User: The target is an acylneuraminate cytidylyltransferase family protein from the Bacteroidota/Chlorobiota group.

Target sequence: MKNLTIIPARCGSKRIPGKNIKFLGSKPLLAYSIEYALNHPDLAGQIMVSTDCDRIAEVASRYPVSIHRRPAALAGDDTPTADVLKHILDNTDLSPEFVTLLQPTNPFRPENLWQEAFTALQTSGKKSLFTVTPIVKKLGKIRDHRFVPFNYRFGQRSQDMEPLYYENGMLYISHASMIREAKIMDDQSLAFIINHIFASVDIDTEEDWLYAEFILKKFNL

Starting binder: MSVEEQIRALVERFRRKVRGAIRLFLRALRQGQGNPEFHLEWLVRTIRKHWRRFVRDVREVLARQ

Computed backbone of the complex, before any changes:
Amino acid sequence: MKNLTIIPARCGSKRIPGKNIKFLGSKPLLAYSIEYALNHPDLAGQIMVSTDCDRIAEVASRYPVSIHRRPAALAGDDTPTADVLKHILDNTDLSPEFVTLLQPTNPFRPENLWQEAFTALQTSGKKSLFTVTPIVKKLGKIRDHRFVPFNYRFGQRSQDMEPLYYENGMLYISHASMIREAKIMDDQSLAFIINHIFASVDIDTEEDWLYAEFILKKFNL
Amino acid sequence: MSVEEQIRALVERFRRKVRGAIRLFLRALRQGQGNPEFHLEWLVRTIRKHWRRFVRDVREVLARQ
Repeated sequence: MKNLTIIPARCGSKRIPGKNIKFLGSKPLLAYSIEYALNHPDLAGQIMVSTDCDRIAEVASRYPVSIHRRPAALAGDDTPTADVLKHILDNTDLSPEFVTLLQPTNPFRPENLWQEAFTALQTSGKKSLFTVTPIVKKLGKIRDHRFVPFNYRFGQRSQDMEPLYYENGMLYISHASMIREAKIMDDQSLAFIINHIFASVDIDTEEDWLYAEFILKKFNL
Repeated sequence: MSVEEQIRALVERFRRKVRGAIRLFLRALRQGQGNPEFHLEWLVRTIRKHWRRFVRDVREVLARQ
């Protein structure tokens, strides 16, 4: 079974300049996803860092991974990740059955996550998988300056609420046929449930960075 | 599992991790990717990390005696 693992990393980051090469603890943010893939060689298959940027390419060159240089048209802030993955797949000599996306902004992943998720995907017969985490929050919308409940009624006990989940960004595995259609997931995808403190780390803001540093220190990552 | 069985499993995990790292290093060397000296540094660092993890895990097994 052939897999292509893609780690997309742009130079551009508005809220945290140079985010992917900024040191989180002893190594650049990007390195966490690279090393996770390298620690799972039989699952990862070929490992590729996709970037628009010489500095990120230099960091990636320190690891035994391939480097894909993005054309300028795919380097914009608005470029969907699925379009980047499709472009890579359309322009490679590799013929993977699956494409795995590891996002640098989700640096911490449990050791066994990838194997367990892939086994579940294969057992399910579905074409793609993404990871989700349970959430117990009373959510609503603001309409006309009023709070309108979404997933509950006022006064409802939390144990009586409909279970909800959020997409945590830790792992995406897609059959190549979906990626060729520029889709990472759809309404038939397997939602793989994982309830792990690492899922709470998704780095976009400076506050997220401080939280990532706390998790890093607490778990001696 | 017995203490011996647990430690044997940890030894096998360590061996698989080291073999996997060497395989990736040799693949990159064959494919001509990046800088081989930096890849060697990565390999050495990675083997040391696996060794430290192995020692820690063995210690945890022994502490549960």

Everything said here about structure and binding comes from computed predictions, not measurements. How does a candidate with G20E, L24F and K49D fare?

Reply: It is disfavored by the calculation and cannot be placed reliably. In the starting binder, L24 rests against the target's L38 and P41, with G20 grazing that proline. Larger side chains may crowd this spot, though the charge reversal at binder position 49 could also matter.

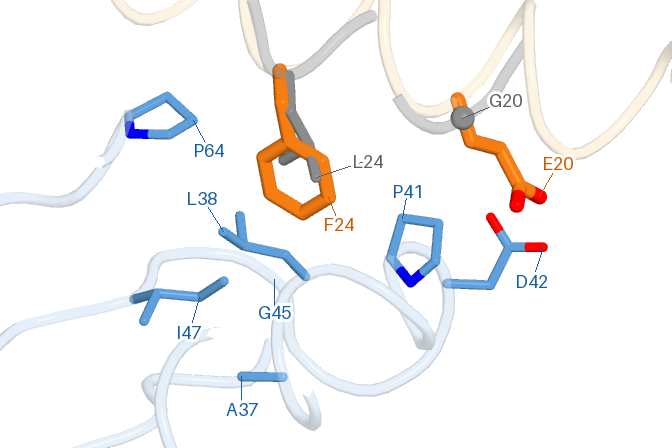
L24F and G20E near the target's L38 and P41, with old side chains gray, new ones orange and target residues blue. Throughout, dashed lines are the polar contacts of just the one model drawn; the text goes by what most predictions agree on, which may be fewer bonds.

User: What about G34S with W42F?

Reply: That gives a large predicted loss, with no dependable binding mode. The binder's W42 lies against the target's L38, Y63 and P64, a hydrophobic patch that a smaller ring may cover poorly. Replacing the flexible loop glycine could contribute too.

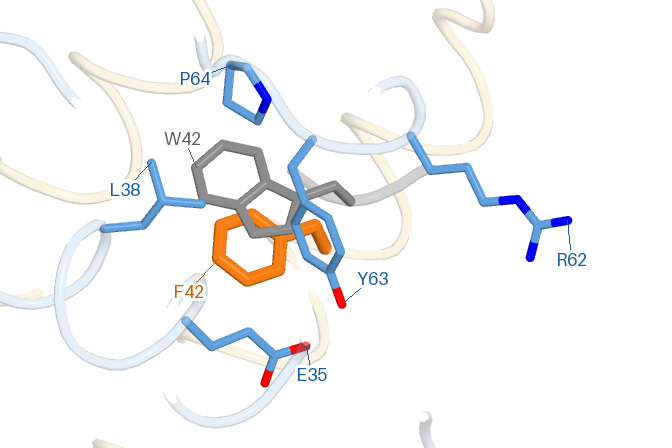
W42F beside the target's L38, Y63 and P64.

User: And R23L, L24Q and K49S?

Reply: The calculation disfavors them, leaving the binder's placement uncertain. R23L removes the charge that pairs with the target's D42, while L24Q brings a polar amide to the target's nonpolar L38 and P41. Either could be costly.

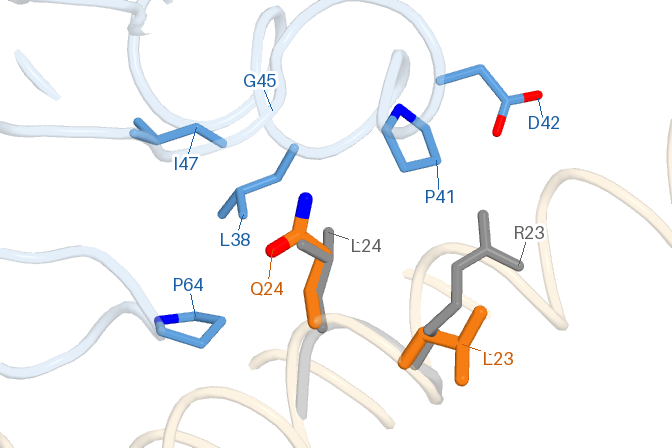
L24Q and R23L near the target's L38, P41 and D42.

User: How does H39Q with K49S do?

Reply: It is a predicted gain and becomes the best design so far. Like the histidine, the binder's Q39 hydrogen-bonds to the backbone of the target's S61 and Y63, while S49 gives up the lysine's marginal contacts. Elsewhere, the binder's L24 reaches the target's P64, and its N35 forms a backbone-to-backbone hydrogen bond with the target's S61. The flexible glutamine may let the binder settle closer, but neither change is seen alone.

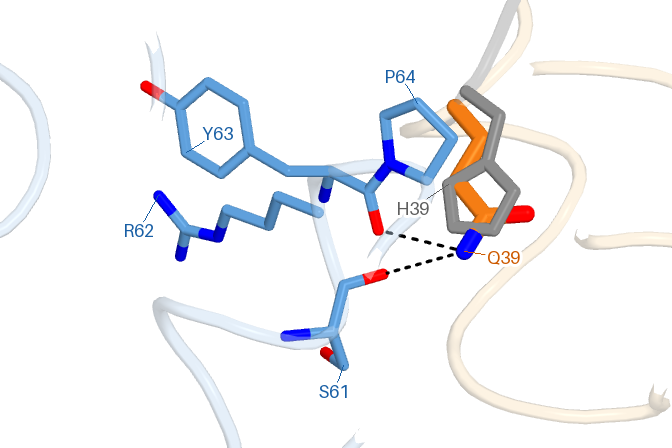
H39Q against the target's S61, R62, Y63 and P64.

User: Building on that, what do Q33F and F38A do?

Reply: They are favored by the calculation, and both carry forward. In the binder's loop, Q33 hydrogen-bonds to the target's S66; F33 trades that bond for broader contact along P64, V65 and S66, plausibly burying more nonpolar surface. The binder's A38 still meets the target's R62, so that contact needs no ring.

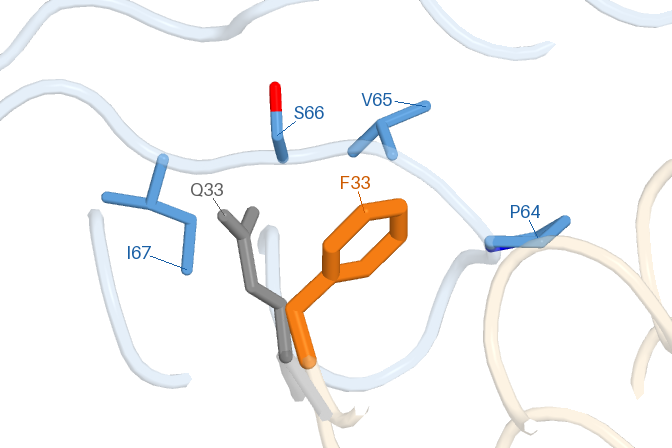
Q33F alongside the target's P64, V65 and S66.

User: What happens with R27Q and F33N?

Reply: The result is a predicted loss. The binder's Q27 hydrogen-bonds to the target's Q46, but the arginine's bond to the G45 backbone is gone. Its N33 only skims the target's V65 and S66, and its Q39 leaves the target's P64. Thinner coverage of this stretch may explain the loss.

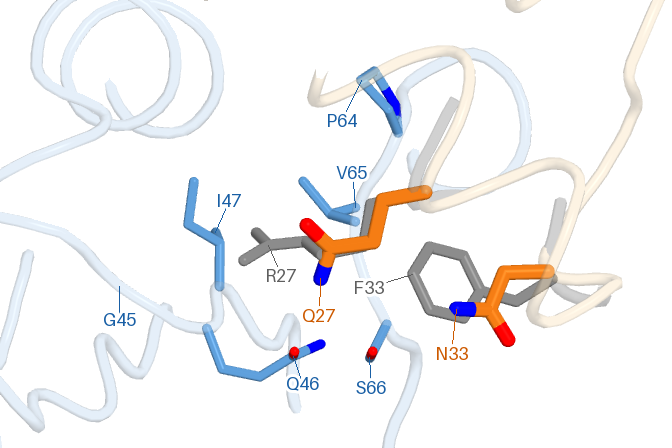
F33N and R27Q near the target's G45, Q46 and P64 through S66.

User: And A21N with L24A?

Reply: The calculation favors this pair, making it the best design so far. The binder's A21 has no lasting contact, whereas N21 hydrogen-bonds to the target's N39 and L38 backbone. Its A24 lets go of the target's L38 and P41 but keeps P64, perhaps making room for the asparagine. The binder's H50 also gains a hydrogen bond to the target's N39, and its Q39 reaches the target's R62, although its R27 loses the bond to the target's G45.

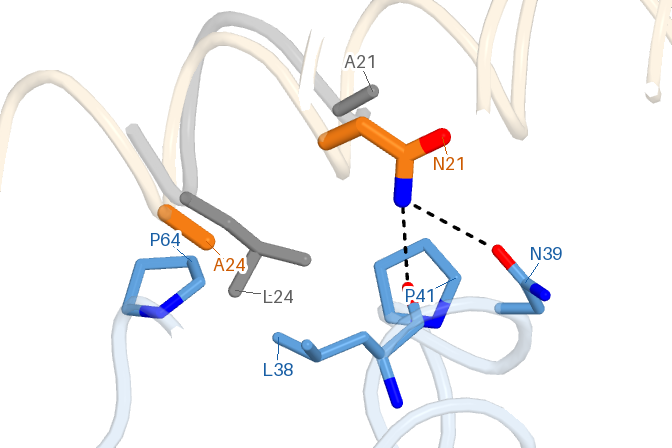
L24A and A21N near the target's L38, N39, P41 and P64.

User: What do R27H and F33E bring?

Reply: The prediction is essentially unchanged, so the best design so far stays. By now the binder's R27 only brushes the target, as does H27. Its E33 exchanges the ring's broad contact for a hydrogen bond and close fit with the target's S66, suggesting that a polar side chain can serve here too.

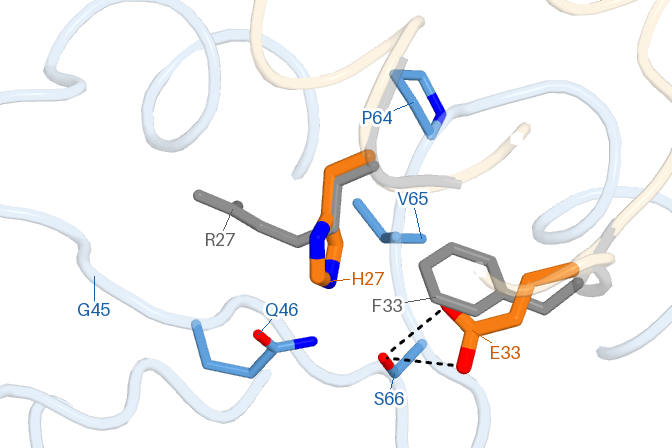
F33E and R27H near the target's Q46 and P64 through S66.

User: How about F25P and A28P?

Reply: They are strongly disfavored, and no trustworthy complex emerges. Both sit in the binder's first helix, where A28 nestles against the target's P64 and F25 grazes it. Proline lacks the backbone hydrogen a helix needs, so this segment probably distorts.

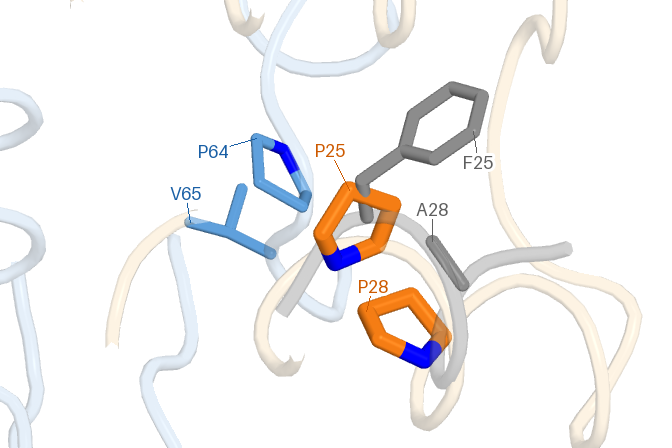
A28P and F25P beside the target's P64 and V65.

User: And A28L with R45K?

Reply: A large predicted loss follows, with the binding mode unresolved. Leucine may be too bulky where the binder's A28 meets the target's P64. Its R45 has only a glancing contact with the target's Y63, but the lysine cannot be ruled out as a cause.

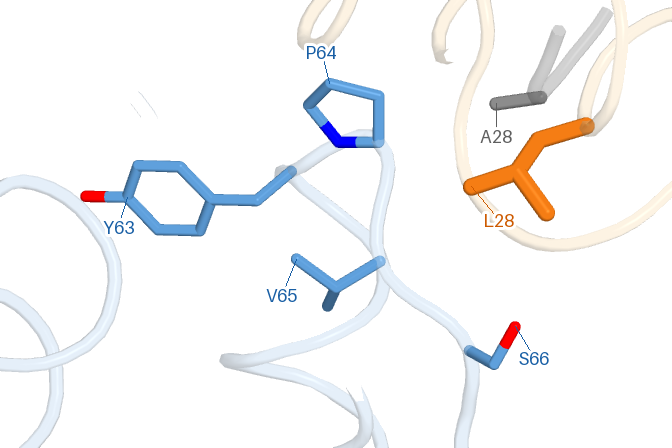
A28L facing the target's Y63 through S66.

User: What about N35I and H50E?

Reply: This candidate is disfavored. The binder's I35 keeps the backbone bond to the target's S61 and adds nonpolar contact there. However, its E50 drops the histidine's bond to the target's N39, its N21 loses its bonds to the target's L38 and N39, and its Q39 leaves the target's R62. The unravelling of that polar network is the likely cost.

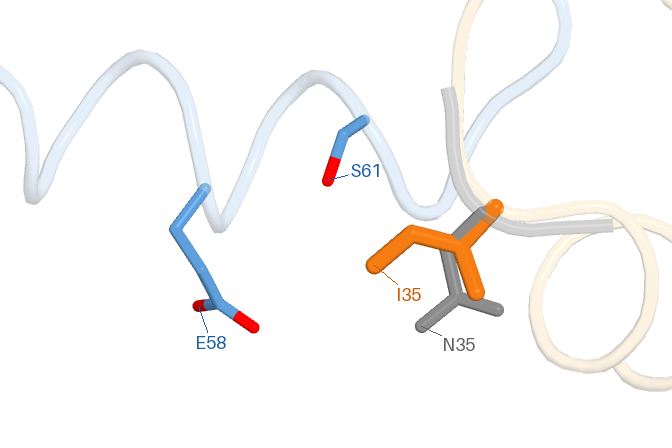
N35I near the target's E58 and S61.

User: How do A24I and W42Y fare?

Reply: The calculation disfavors them heavily and finds no reliable placement. Branched isoleucine adds bulk where the binder's A24 meets the target's P64. Tyrosine, like phenylalanine earlier, may not replace tryptophan across the target's L38, Y63 and P64, though neither ring is tried alone.

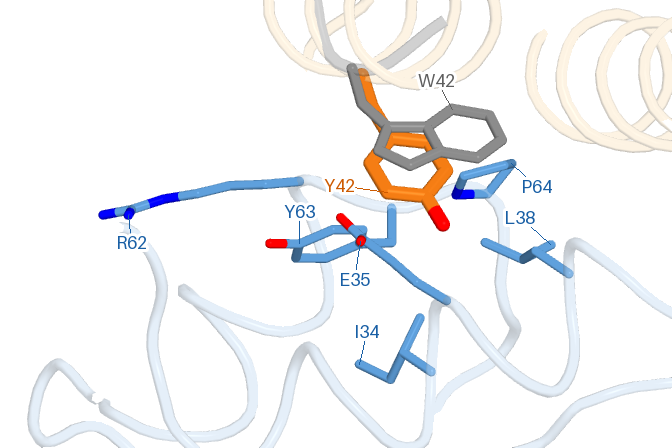
W42Y, laid onto the earlier design's pose, near the target's L38, Y63 and P64.

User: And F33M with Q39V?

Reply: Together they bring a predicted loss. The binder's M33 holds the target's V65 and S66 but misses P64. Its V39 still touches the target's Y63 and P64, but loses R62 and has no polar group for the S61 and Y63 backbone. Both histidine and glutamine make those bonds, so their absence plausibly matters.

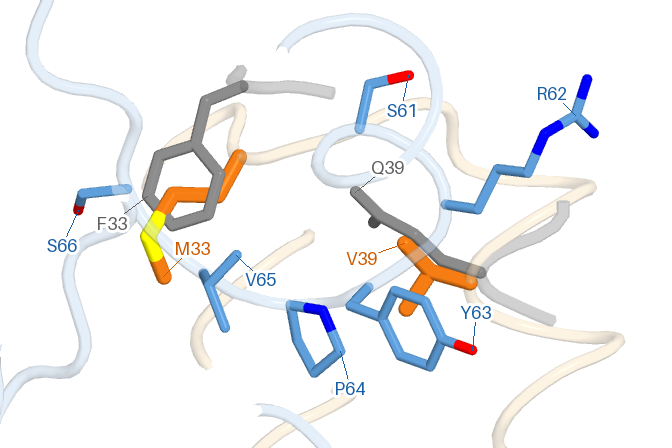
Q39V and F33M along the target's S61 through S66.

User: What comes of G34L and R45K?

Reply: The predicted loss is large. The binder's L34 and N35 now press against the target's S61, but its F33 comes away from the target's P64, V65 and S66, and its K45 makes no lasting contact. The loop may need glycine to position F33, although R45K also appears in an earlier large loss.

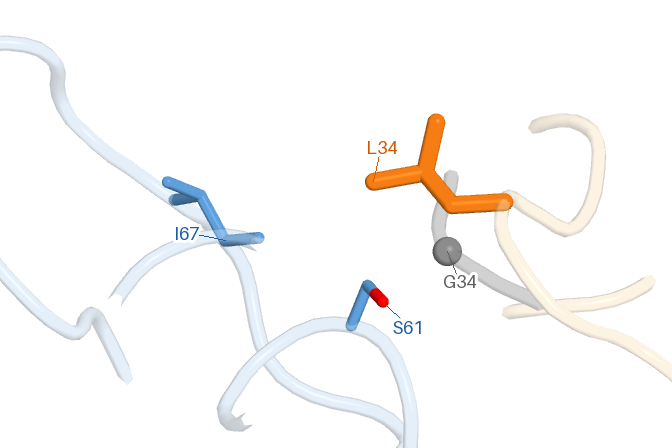
G34L near the target's S61 and I67.

User: What about R13N, R45D and Q65A?

Reply: This candidate is favored, and all three changes are kept. The binder's N13, like R13 at this stage, only skims the target's E111, while its D45 and A65 have no stable contact. Its K17 newly leans against the target's N39, but the contacts do little to explain the gain.

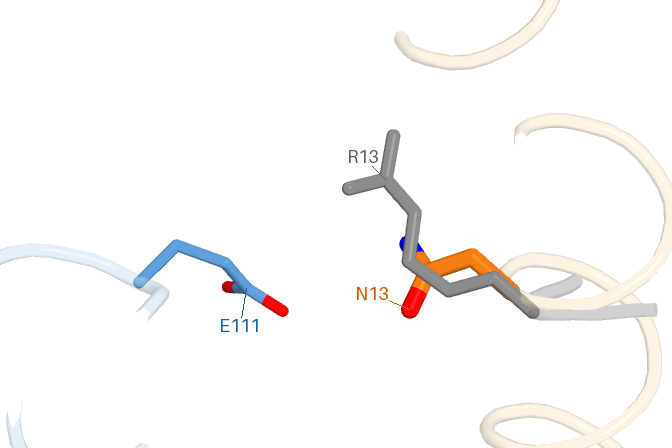
R13N near the target's E111.

User: Which design is best overall, and what does this target want?

Reply: That last candidate is best, with a confidently modelled interface and a large predicted gain over the start.

Final binder: MSVEEQIRALVENFRRKVRGNIRAFLRALRQGFGNPEAQLEWLVDTIRSHWRRFVRDVREVLARA

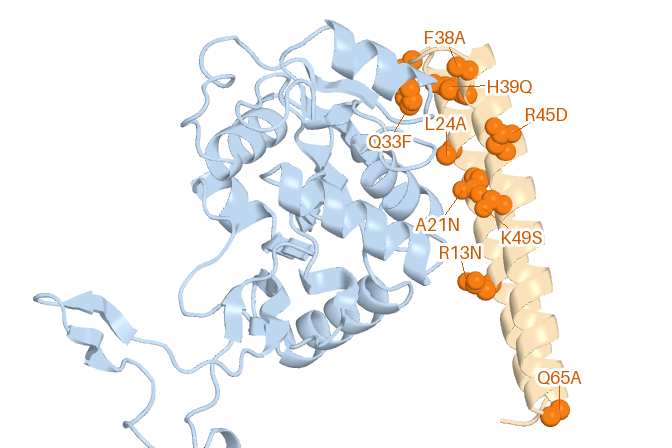
The final complex, with the target pale blue, the binder pale orange and side chains that differ from the start as orange spheres.

The predictions favor covering the target's L38, Y63 and P64 with the binder's W42, which also hydrogen-bonds to the target's E35 in the final model. Small side chains suit binder positions 24 and 28 beside the target's P64. Phenylalanine at binder position 33 covers the target's P64 through S66, though glutamate paired with R27H does about as well.

Polar contacts surround this patch. The binder's Q39 and N35 engage the backbone around the target's S61, its N21 and H50 bond to the target's N39, its R27 meets the target's Q46, and its K17 pairs with the target's E111.

The calculations disfavor candidates with prolines in the binder's first helix, bulky replacements at its positions 24 or 28, smaller rings at 42, valine at 39, glutamate at 50, lysine at 45, or no glycine at 34. Since every change comes with others, these preferences remain inferences.